Interviewer: The target is bacterial ribosome-binding factor A, and the site mixes arginines and lysine with small hydrophobic side chains. How does a binder accommodate all that positive charge while covering the greasy surface in between?

The target sequence is: MGQVMGVSAKRHQRVADAIQEALAEILRRVKDPRVGMAAVTGVELSPDLRHARVRISVIGDEAERQRTMEGLEHARGFIRSELGRAVRLRHVPELDFRLDDSAAYSVRIAQILREIRPSDDVSAPGPDRAEASREEDAH

The starting minibinder, 72 residues long, is: SPPIDIAELFSEEDLRELAEEVLRNGNDSLVDRYIREIEELINPDDPDYERYMRMLAEYRRRIEELLARRRQ

Structure prediction before any mutation:
């Protein structure tokens, strides 16, 4: 990733950063009991500023992570309404919450490598879990 | 928390960088595009709308002055 961005890209990133700050504050006010220890770790805005992908990190096990994402989805209308008040832009983006478990994934791989000798088990750590999650959602 | 002030989305550093980008590319239309992109962020019903539009006009004027000086 280059360290030099054009002026328009810098402005776009500043808007995304402002939205991330606003969402972090709004998240603290969400009262849904399913929402656990969660943090906004990133916001990616579409070029037209109409959509925002919001990365969420959750402290806890898989059940706690799933429950938190369900609670955030249930509160999405409230969160977007509060965002509109905070960022008074021409367009308030639609919000797409995504679980950010890349750090947890990396920690899990490091744990496996430490606990099991380096011979066999690193080659396929991720795909089966992602597909299992999707299969559970289909049910 | 207080609403985002659109003025915080552009700065003195941006003004210099835009001028340098225009000189490097030889394309003065970059100024128009940049100003329009900021204008498109501003809600016309914002209580600060007239303030933001005056600030954009001043920002454009200052960019054009910088370009004129750098072309001396």
């Amino acid at each position: 990733m280059g360290q030099v961005m054009g002026v328009s890209a810098k402005r776009h990133q500043r808007v995304a950063d402002a939205i991330q700050e606003a969402l972090a504050e709004i998240l603290r006010r969400v009262k849904d009991p399913r929402v656990g220890m969660a943090a906004v770790t990133g916001v990616e805005l579409s070029p037209d500023l109409r959509h925002a992908r919001v990365r969420i990190s959750v402290i806890g096990d898989e059940a706690e992570r799933q429950r938190t994402m369900e609670g955030l989805e249930h509160a999405r209308g409230f969160i977007r309404s509060e965002l509109g008040r905070a960022v008074r832009l021409r367009h308030v983006p639609e919000l797409d919450f995504r679980l950010d478990d890349s750090a947890a994934y990396s920690v899990r791989i490091a744990q496996i490598l430490r606990e099991i000798r380096p011979s066999d088990d690193v080659s396929a750590p991720g795909p089966d879990r992602a597909e299992a999650s999707r299969e559970e959602d289909a049910h | 928390s207080p609403p985002i002030d659109i003025a915080e989305l552009f700065s003195e550093e941006d003004l210099r960088e835009l001028a340098e980008e225009v000189l490097r590319n030889g394309n003065d239309s970059l100024v128009d595009r940049y100003i329009r992109e900021i204008e498109e962020l501003i809600n016309p019903d914002d209580p600060d709308y007239e303030r933001y539009m005056r600030m954009l006009a001043e920002y454009r004027r200052r960019i054009e002055e910088l370009l004129a000086r750098r072309r001396q």

Designer: Acidic side chains can pair with the charges, backbone carbonyls can accept hydrogen bonds from them, and nonpolar groups can lie along their long stems. Every structure and binding change here comes from computation, with nothing measured. Each mutant is compared with the template, the best design so far.

Interviewer: How would binding shift if the binder took on D14T?

Designer: It is predicted to weaken sharply. Asp14, in the binder's second helix, forms a salt bridge with the target's Arg14. Threonine is short and neutral, and the mutant has no reliable docked position, so this template may depend on that charge pair.

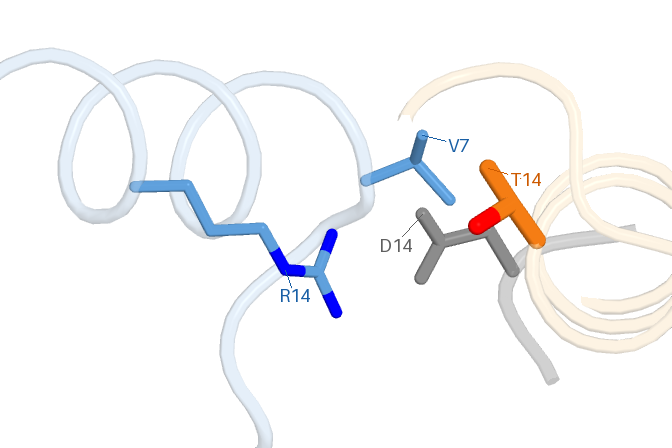
D14T near the target's Val7 and Arg14, with the old side chain in gray, the new one in orange and target residues in blue. Throughout, dashed lines are the polar contacts of just the one model drawn; the text goes by what most predictions agree on, which may be fewer bonds.

Interviewer: Do L9N, E40D and P47Y together improve affinity?

Designer: No, predicted affinity drops steeply. Leu9, in the binder's first helix, rests against the target's Arg14 and Val15, a nonpolar fit that asparagine would suit poorly. The binder's Glu40 bonds through its backbone to the target's Arg90, while its Pro47 only grazes the target's Arg88. No clear complex emerges, and the blame can't be divided.

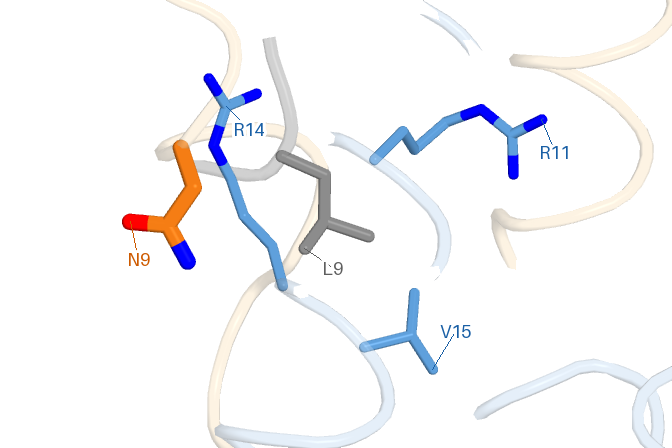
L9N, laid onto the template's pose, with the target's Arg11, Arg14 and Val15.

Interviewer: Is a mutant with E21A, N43L and D46N better, worse or a tie?

Designer: Far worse, by prediction. The binder's Glu21 only brushes the target, but in the loop after the third helix, its Asn43 lies against the target's Arg90 and its Asp46 pairs with the target's Arg88. Losing that charge may contribute, though the docking is uncertain and three residues change at once.

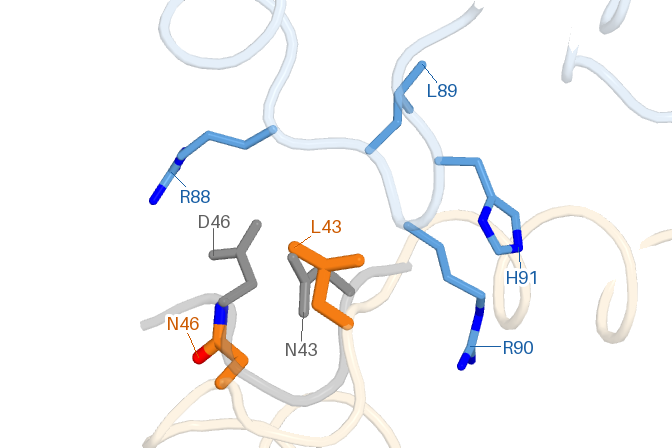
N43L and D46N, laid onto the template's pose, with the target's Arg88, Leu89, Arg90 and His91.

Interviewer: What would I42V do to binding?

Designer: It would probably not shift. This binder loop residue hydrogen-bonds to the target's Arg90 through its backbone, which valine does too. Nearby, the binder's Asn43 gains contact with the target's Leu89, and its Leu41 loses the target's Leu49. The template keeps isoleucine.

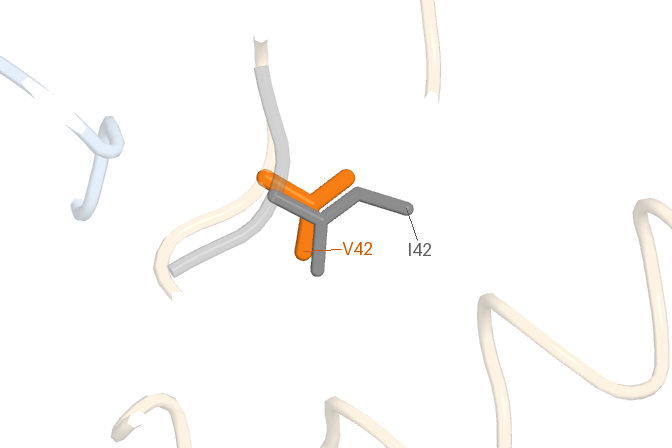
I42V, with no target residue close enough to be drawn.

Interviewer: Does affinity rise with L9H, E39K and E40V?

Designer: No, it is expected to fall a long way. Histidine puts a polar ring where the binder's Leu9 meets the target's Val15. The other substitutions remove acids from the end of the binder's third helix, whose backbone holds the target's Arg90. Any of them could matter, and the modelled complex is too uncertain to say which.

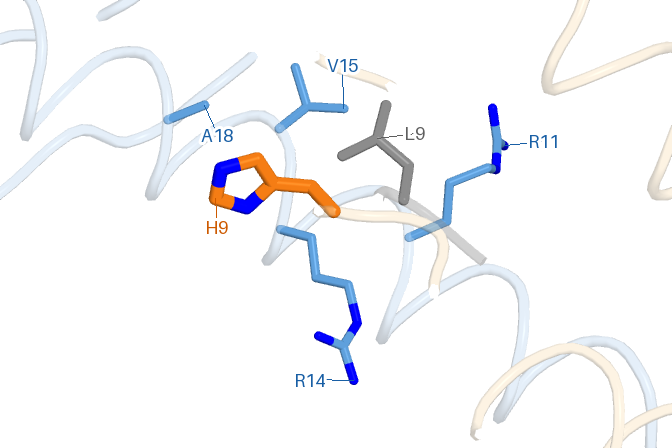
L9H with the target's Arg11, Arg14, Val15 and Ala18.

Interviewer: How would you tag D46A?

Designer: Much worse, as computed. Alanine cannot replace the salt bridge from the binder's Asp46 to the target's Arg88, and no dependable binding arrangement remains. Since the substitution comes alone, it suggests that the aspartate helps anchor this loop.

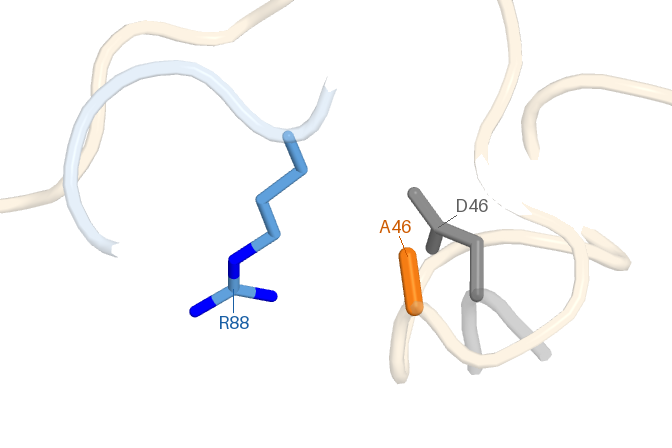
D46A with the target's Arg88.

Interviewer: And how would binding respond to D46Q?

Designer: It would likely weaken, though less severely. Glutamine still touches the target's Arg88 and hydrogen-bonds to its backbone, but carries no charge. The binder's Asp48 also loses its salt bridge to that arginine, and its Asn43 leaves the target's Arg90. A neutral polar group seems only a partial replacement.

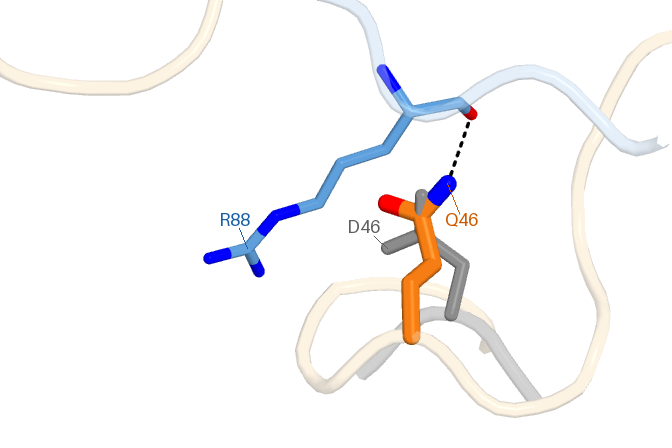
D46Q with the target's Arg88.

Interviewer: Does E17N improve affinity?

Designer: No, the prediction is a large drop. Glu17, in the binder's second helix, forms a salt bridge with the target's Lys10. Asparagine gives up both reach and charge, which may be why the mutant finds no convincing placement.

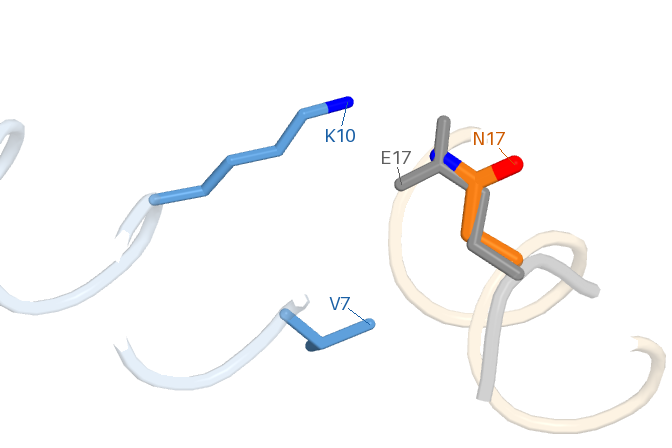
E17N with the target's Val7 and Lys10.

Interviewer: Where does E17W fall: better, worse or level?

Designer: Far worse in the model, again without a trustworthy complex. Tryptophan has ample size but no negative charge for the target's Lys10. With both a small and a large neutral residue faring badly, the missing charge is the likeliest common cause.

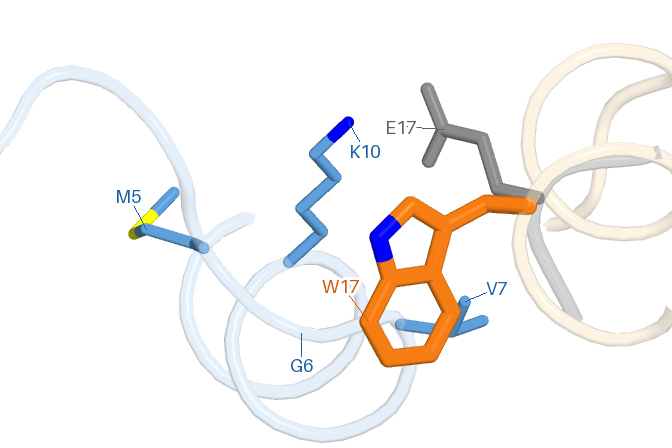
E17W, laid onto the template's pose, with the target's Met5, Gly6, Val7 and Lys10.

Interviewer: How would binding change with P3I, E17L and E40D?

Designer: It would likely weaken. The binder's Pro3 lies against the target's Arg88, whereas isoleucine only skims the target's Ala86. Leucine at binder position 17 touches the target's Lys10 but forfeits the salt bridge, and the binder's Asp40 keeps the backbone bond to the target's Arg90. The lost charge fits the earlier pattern, although it isn't isolated here.

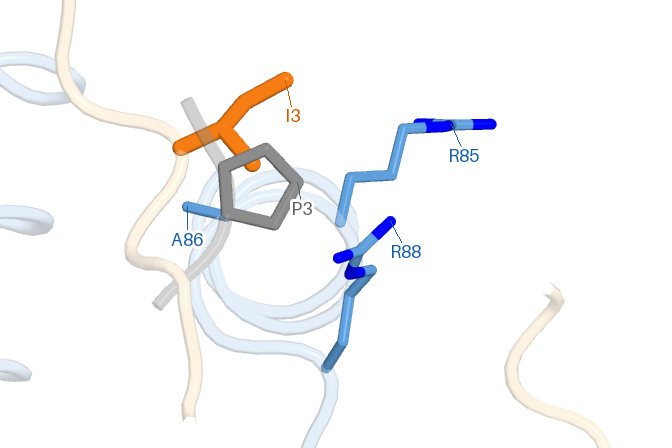
P3I with the target's Arg85, Ala86 and Arg88.

Interviewer: Is affinity higher with I42Y?

Designer: No, predicted affinity drops. The backbone bond to the target's Arg90 survives, and the binder's Tyr52 gains a hydrogen bond to the target's Arg88, but the binder's Asn43 loses contact with the target's Arg90. The larger ring may disturb the shape of the binder's loop.

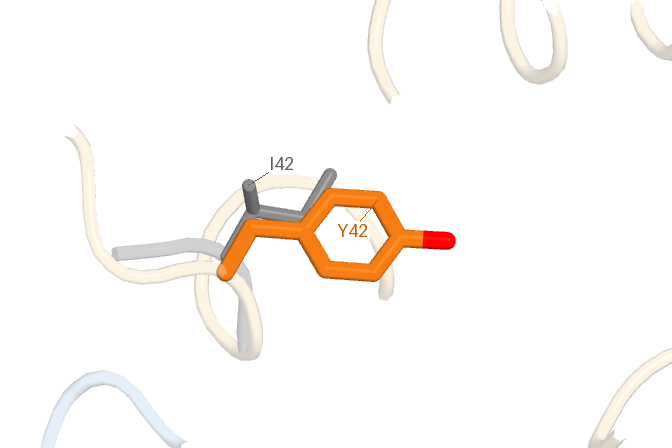
I42Y, with no target residue close enough to be drawn.

Interviewer: What is the verdict on P3Y, I4L and E40D together?

Designer: Better, by prediction, and this mutant becomes the template. Where proline touched the target's Arg88, the binder's Tyr3 spreads across the target's helical Ala18, Glu21, Ala22 and Ala86. Alanines plausibly leave room for a broad ring. The binder's Leu4 retains the target's Ala18 and Val87 and adds Leu89, though it gives up the backbone bond to Ala86. The binder's Asp40 still holds the target's Arg90.

Elsewhere, the binder's Leu9 trades the target's Val15 and a backbone bond to Arg14 for contact with Arg11, and the binder's Asp14 gains a salt bridge to the target's Lys10. Better nonpolar coverage is a reasonable explanation, but no single substitution can take the credit.

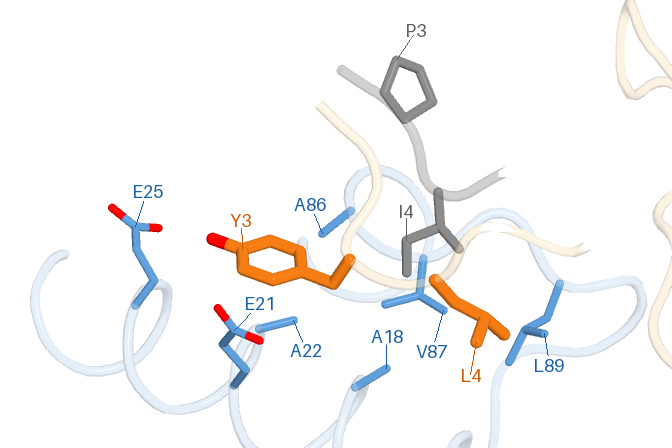
P3Y and I4L, with the old binder laid onto the new pose, beside the target's Ala18, Glu21, Ala22, Ala86, Val87 and Leu89.

Interviewer: How would binding move if this template took on I42L?

Designer: It would likely weaken. The backbone bond to the target's Arg90 stays, and the binder even adds contacts with the target's Arg11 and Arg14, so contacts don't explain it. Isoleucine and valine branch next to the backbone, unlike leucine and tyrosine, and the binder's loop may prefer that shape.

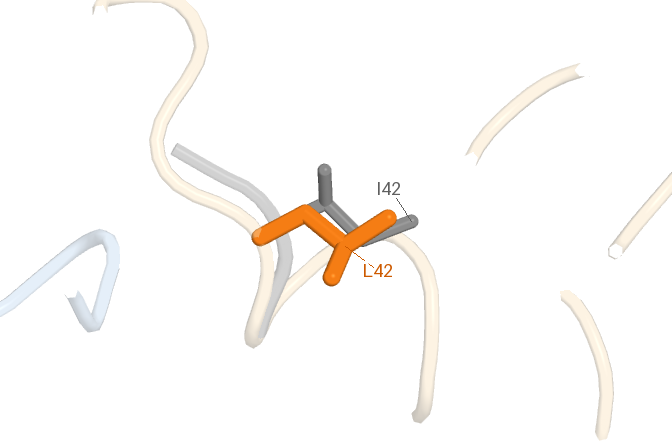
I42L, with no target residue close enough to be drawn.

Interviewer: Do L4M, D40N and D46G raise affinity?

Designer: No, computed affinity falls heavily, and the docking is unresolved. Flexible methionine replaces the binder's Leu4 against the target's Ala18, Val87 and Leu89, while acids disappear near the target's Arg90 and Arg88. Glycine could also loosen the binder's loop. The result agrees with the other Asp46 replacements without singling that one out.

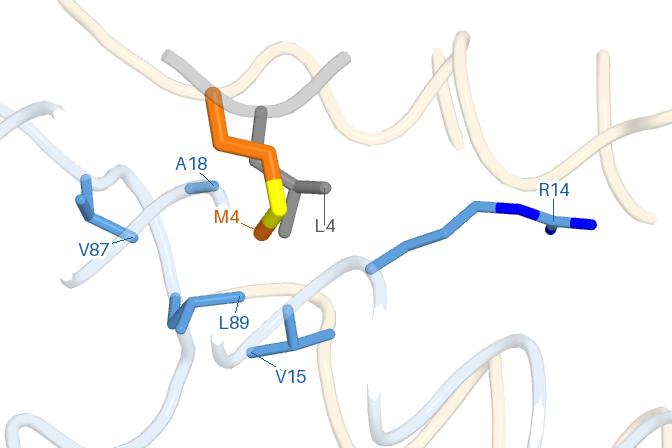
L4M with the target's Arg14, Val15, Ala18, Val87 and Leu89.

Interviewer: Better, worse or a tie for L41Y?

Designer: Worse, the model says. Leu41, ending the binder's third helix, sits among the target's Arg11, Val15, Leu49 and Leu89 and bonds backbone to backbone with Arg90. Tyrosine keeps all but Arg11, which the binder's Ile38 picks up. However, the binder's Asp40 loses its bond to the target's Arg90, so the pocket may fit leucine more comfortably.

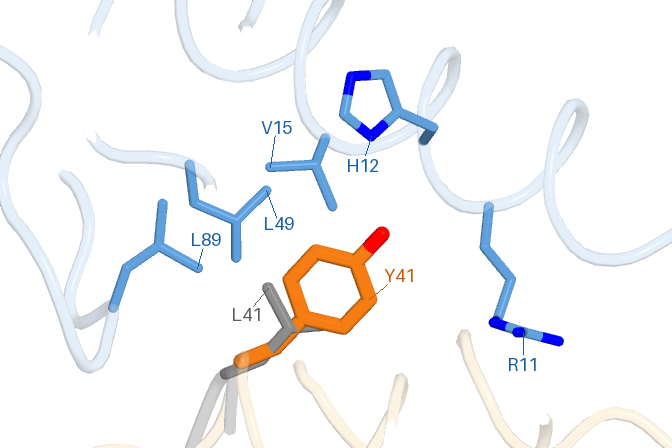
L41Y with the target's Arg11, His12, Val15, Leu49 and Leu89.

Interviewer: What happens to binding with L4F, Y34F and L41E?

Designer: It would probably weaken greatly, with no credible complex to inspect. Phenylalanine enlarges the binder's Leu4, and its Tyr34 loses a hydroxyl beside the target's Val7 and Ser8. Glutamate brings charge into the largely hydrophobic pocket around the binder's Leu41. That looks costly, though the three effects can't be separated.

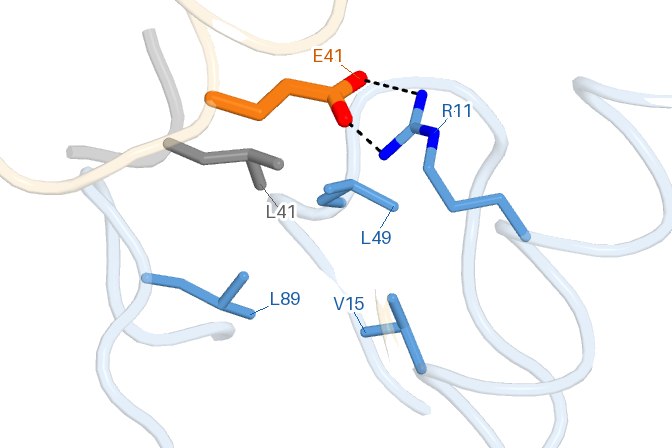
L41E with the target's Arg11, Val15, Leu49 and Leu89.

Interviewer: Does D14T improve affinity on the present template?

Designer: Yes, predicted affinity improves, and the mutant becomes the template. Threonine gives up salt bridges to the target's Lys10 and Arg14 and only brushes its Val7. But the target's Arg14 finds new binder partners: a salt bridge from Glu8, a backbone hydrogen bond from Tyr3 and contact with Leu4. The binder's Leu4 leaves the target's Ala18, and its Asn43 leaves the target's Arg90.

The same substitution is predicted to be very damaging in the starting design. The altered N-terminal segment may be what lets the binder hold that arginine another way.

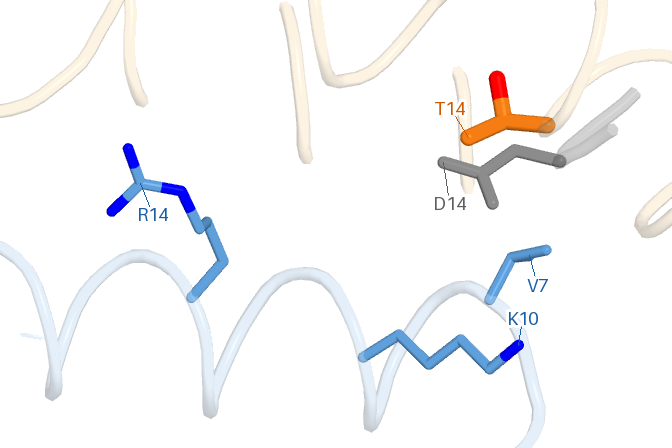
D14T with the target's Val7, Lys10 and Arg14.

Interviewer: How would you rate E39R?

Designer: A predicted tie, so the template keeps glutamate. Either residue at this spot in the binder's third helix bonds to the target's Arg90 through the backbone, which probably explains why reversing the charge matters so little.

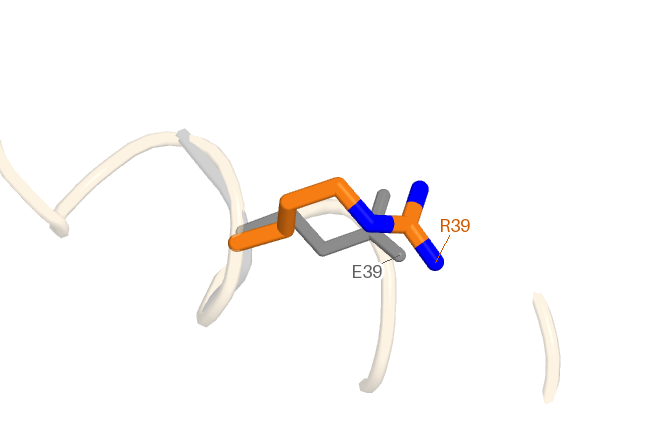
E39R, with no target residue close enough to be drawn.

Interviewer: How would binding shift with F10L?

Designer: It would probably strengthen, and the substitution is kept. Neither phenylalanine nor leucine at this position in the binder's first helix has a lasting contact with the target, so the interface offers no explanation. A change in the binder's internal packing is possible.

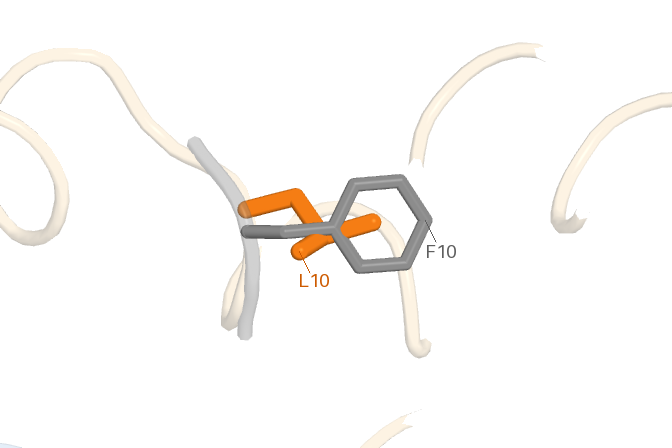
F10L, with no target residue close enough to be drawn.

Interviewer: Which design comes out best overall?

Designer: The one carrying P3Y, I4L, F10L, D14T and E40D. It is predicted to bind far better than the start, with a confidently modelled interface.

Its sequence is: SPYLDIAELLSEETLRELAEEVLRNGNDSLVDRYIREIEDLINPDDPDYERYMRMLAEYRRRIEELLARRRQ

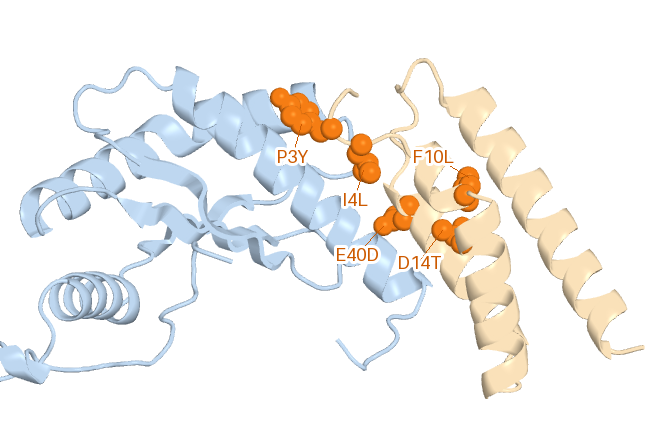
The final complex, with the target in pale blue, the binder in pale orange and side chains that differ from the start as orange spheres.

Interviewer: So what does this target want from a binder?

Designer: The predictions favor nonpolar coverage surrounded by well-placed acids. In the best design, the binder's aromatic Tyr3 covers the target's alanine patch, its Leu4 and Leu9 lie along the target's Arg14, and its Leu18 and Tyr34 cover the target's Val7. Binder position 41 favors leucine for the pocket by the target's Val15 and Leu49. The binder's Glu8, Glu17 and Glu37 pair with the target's Arg14, Lys10 and Arg11, respectively.

The target's Arg90 is held mainly by the backbone of binder residues 39 to 42, where position 39 tolerates a charge reversal and position 42 favors isoleucine or valine. Aspartate is favored at binder position 46, although its salt bridge is not among the final contacts.

The predictions argue against neutralizing the binder's Glu17 or Asp46, putting tyrosine at 41, or putting leucine or tyrosine at 42. Polar residues at 9 and charge at 41 are suspect, but appear only alongside other substitutions. Binder position 14 depends on context: removing its acid is favored only where other binder residues can take over the target's Arg14.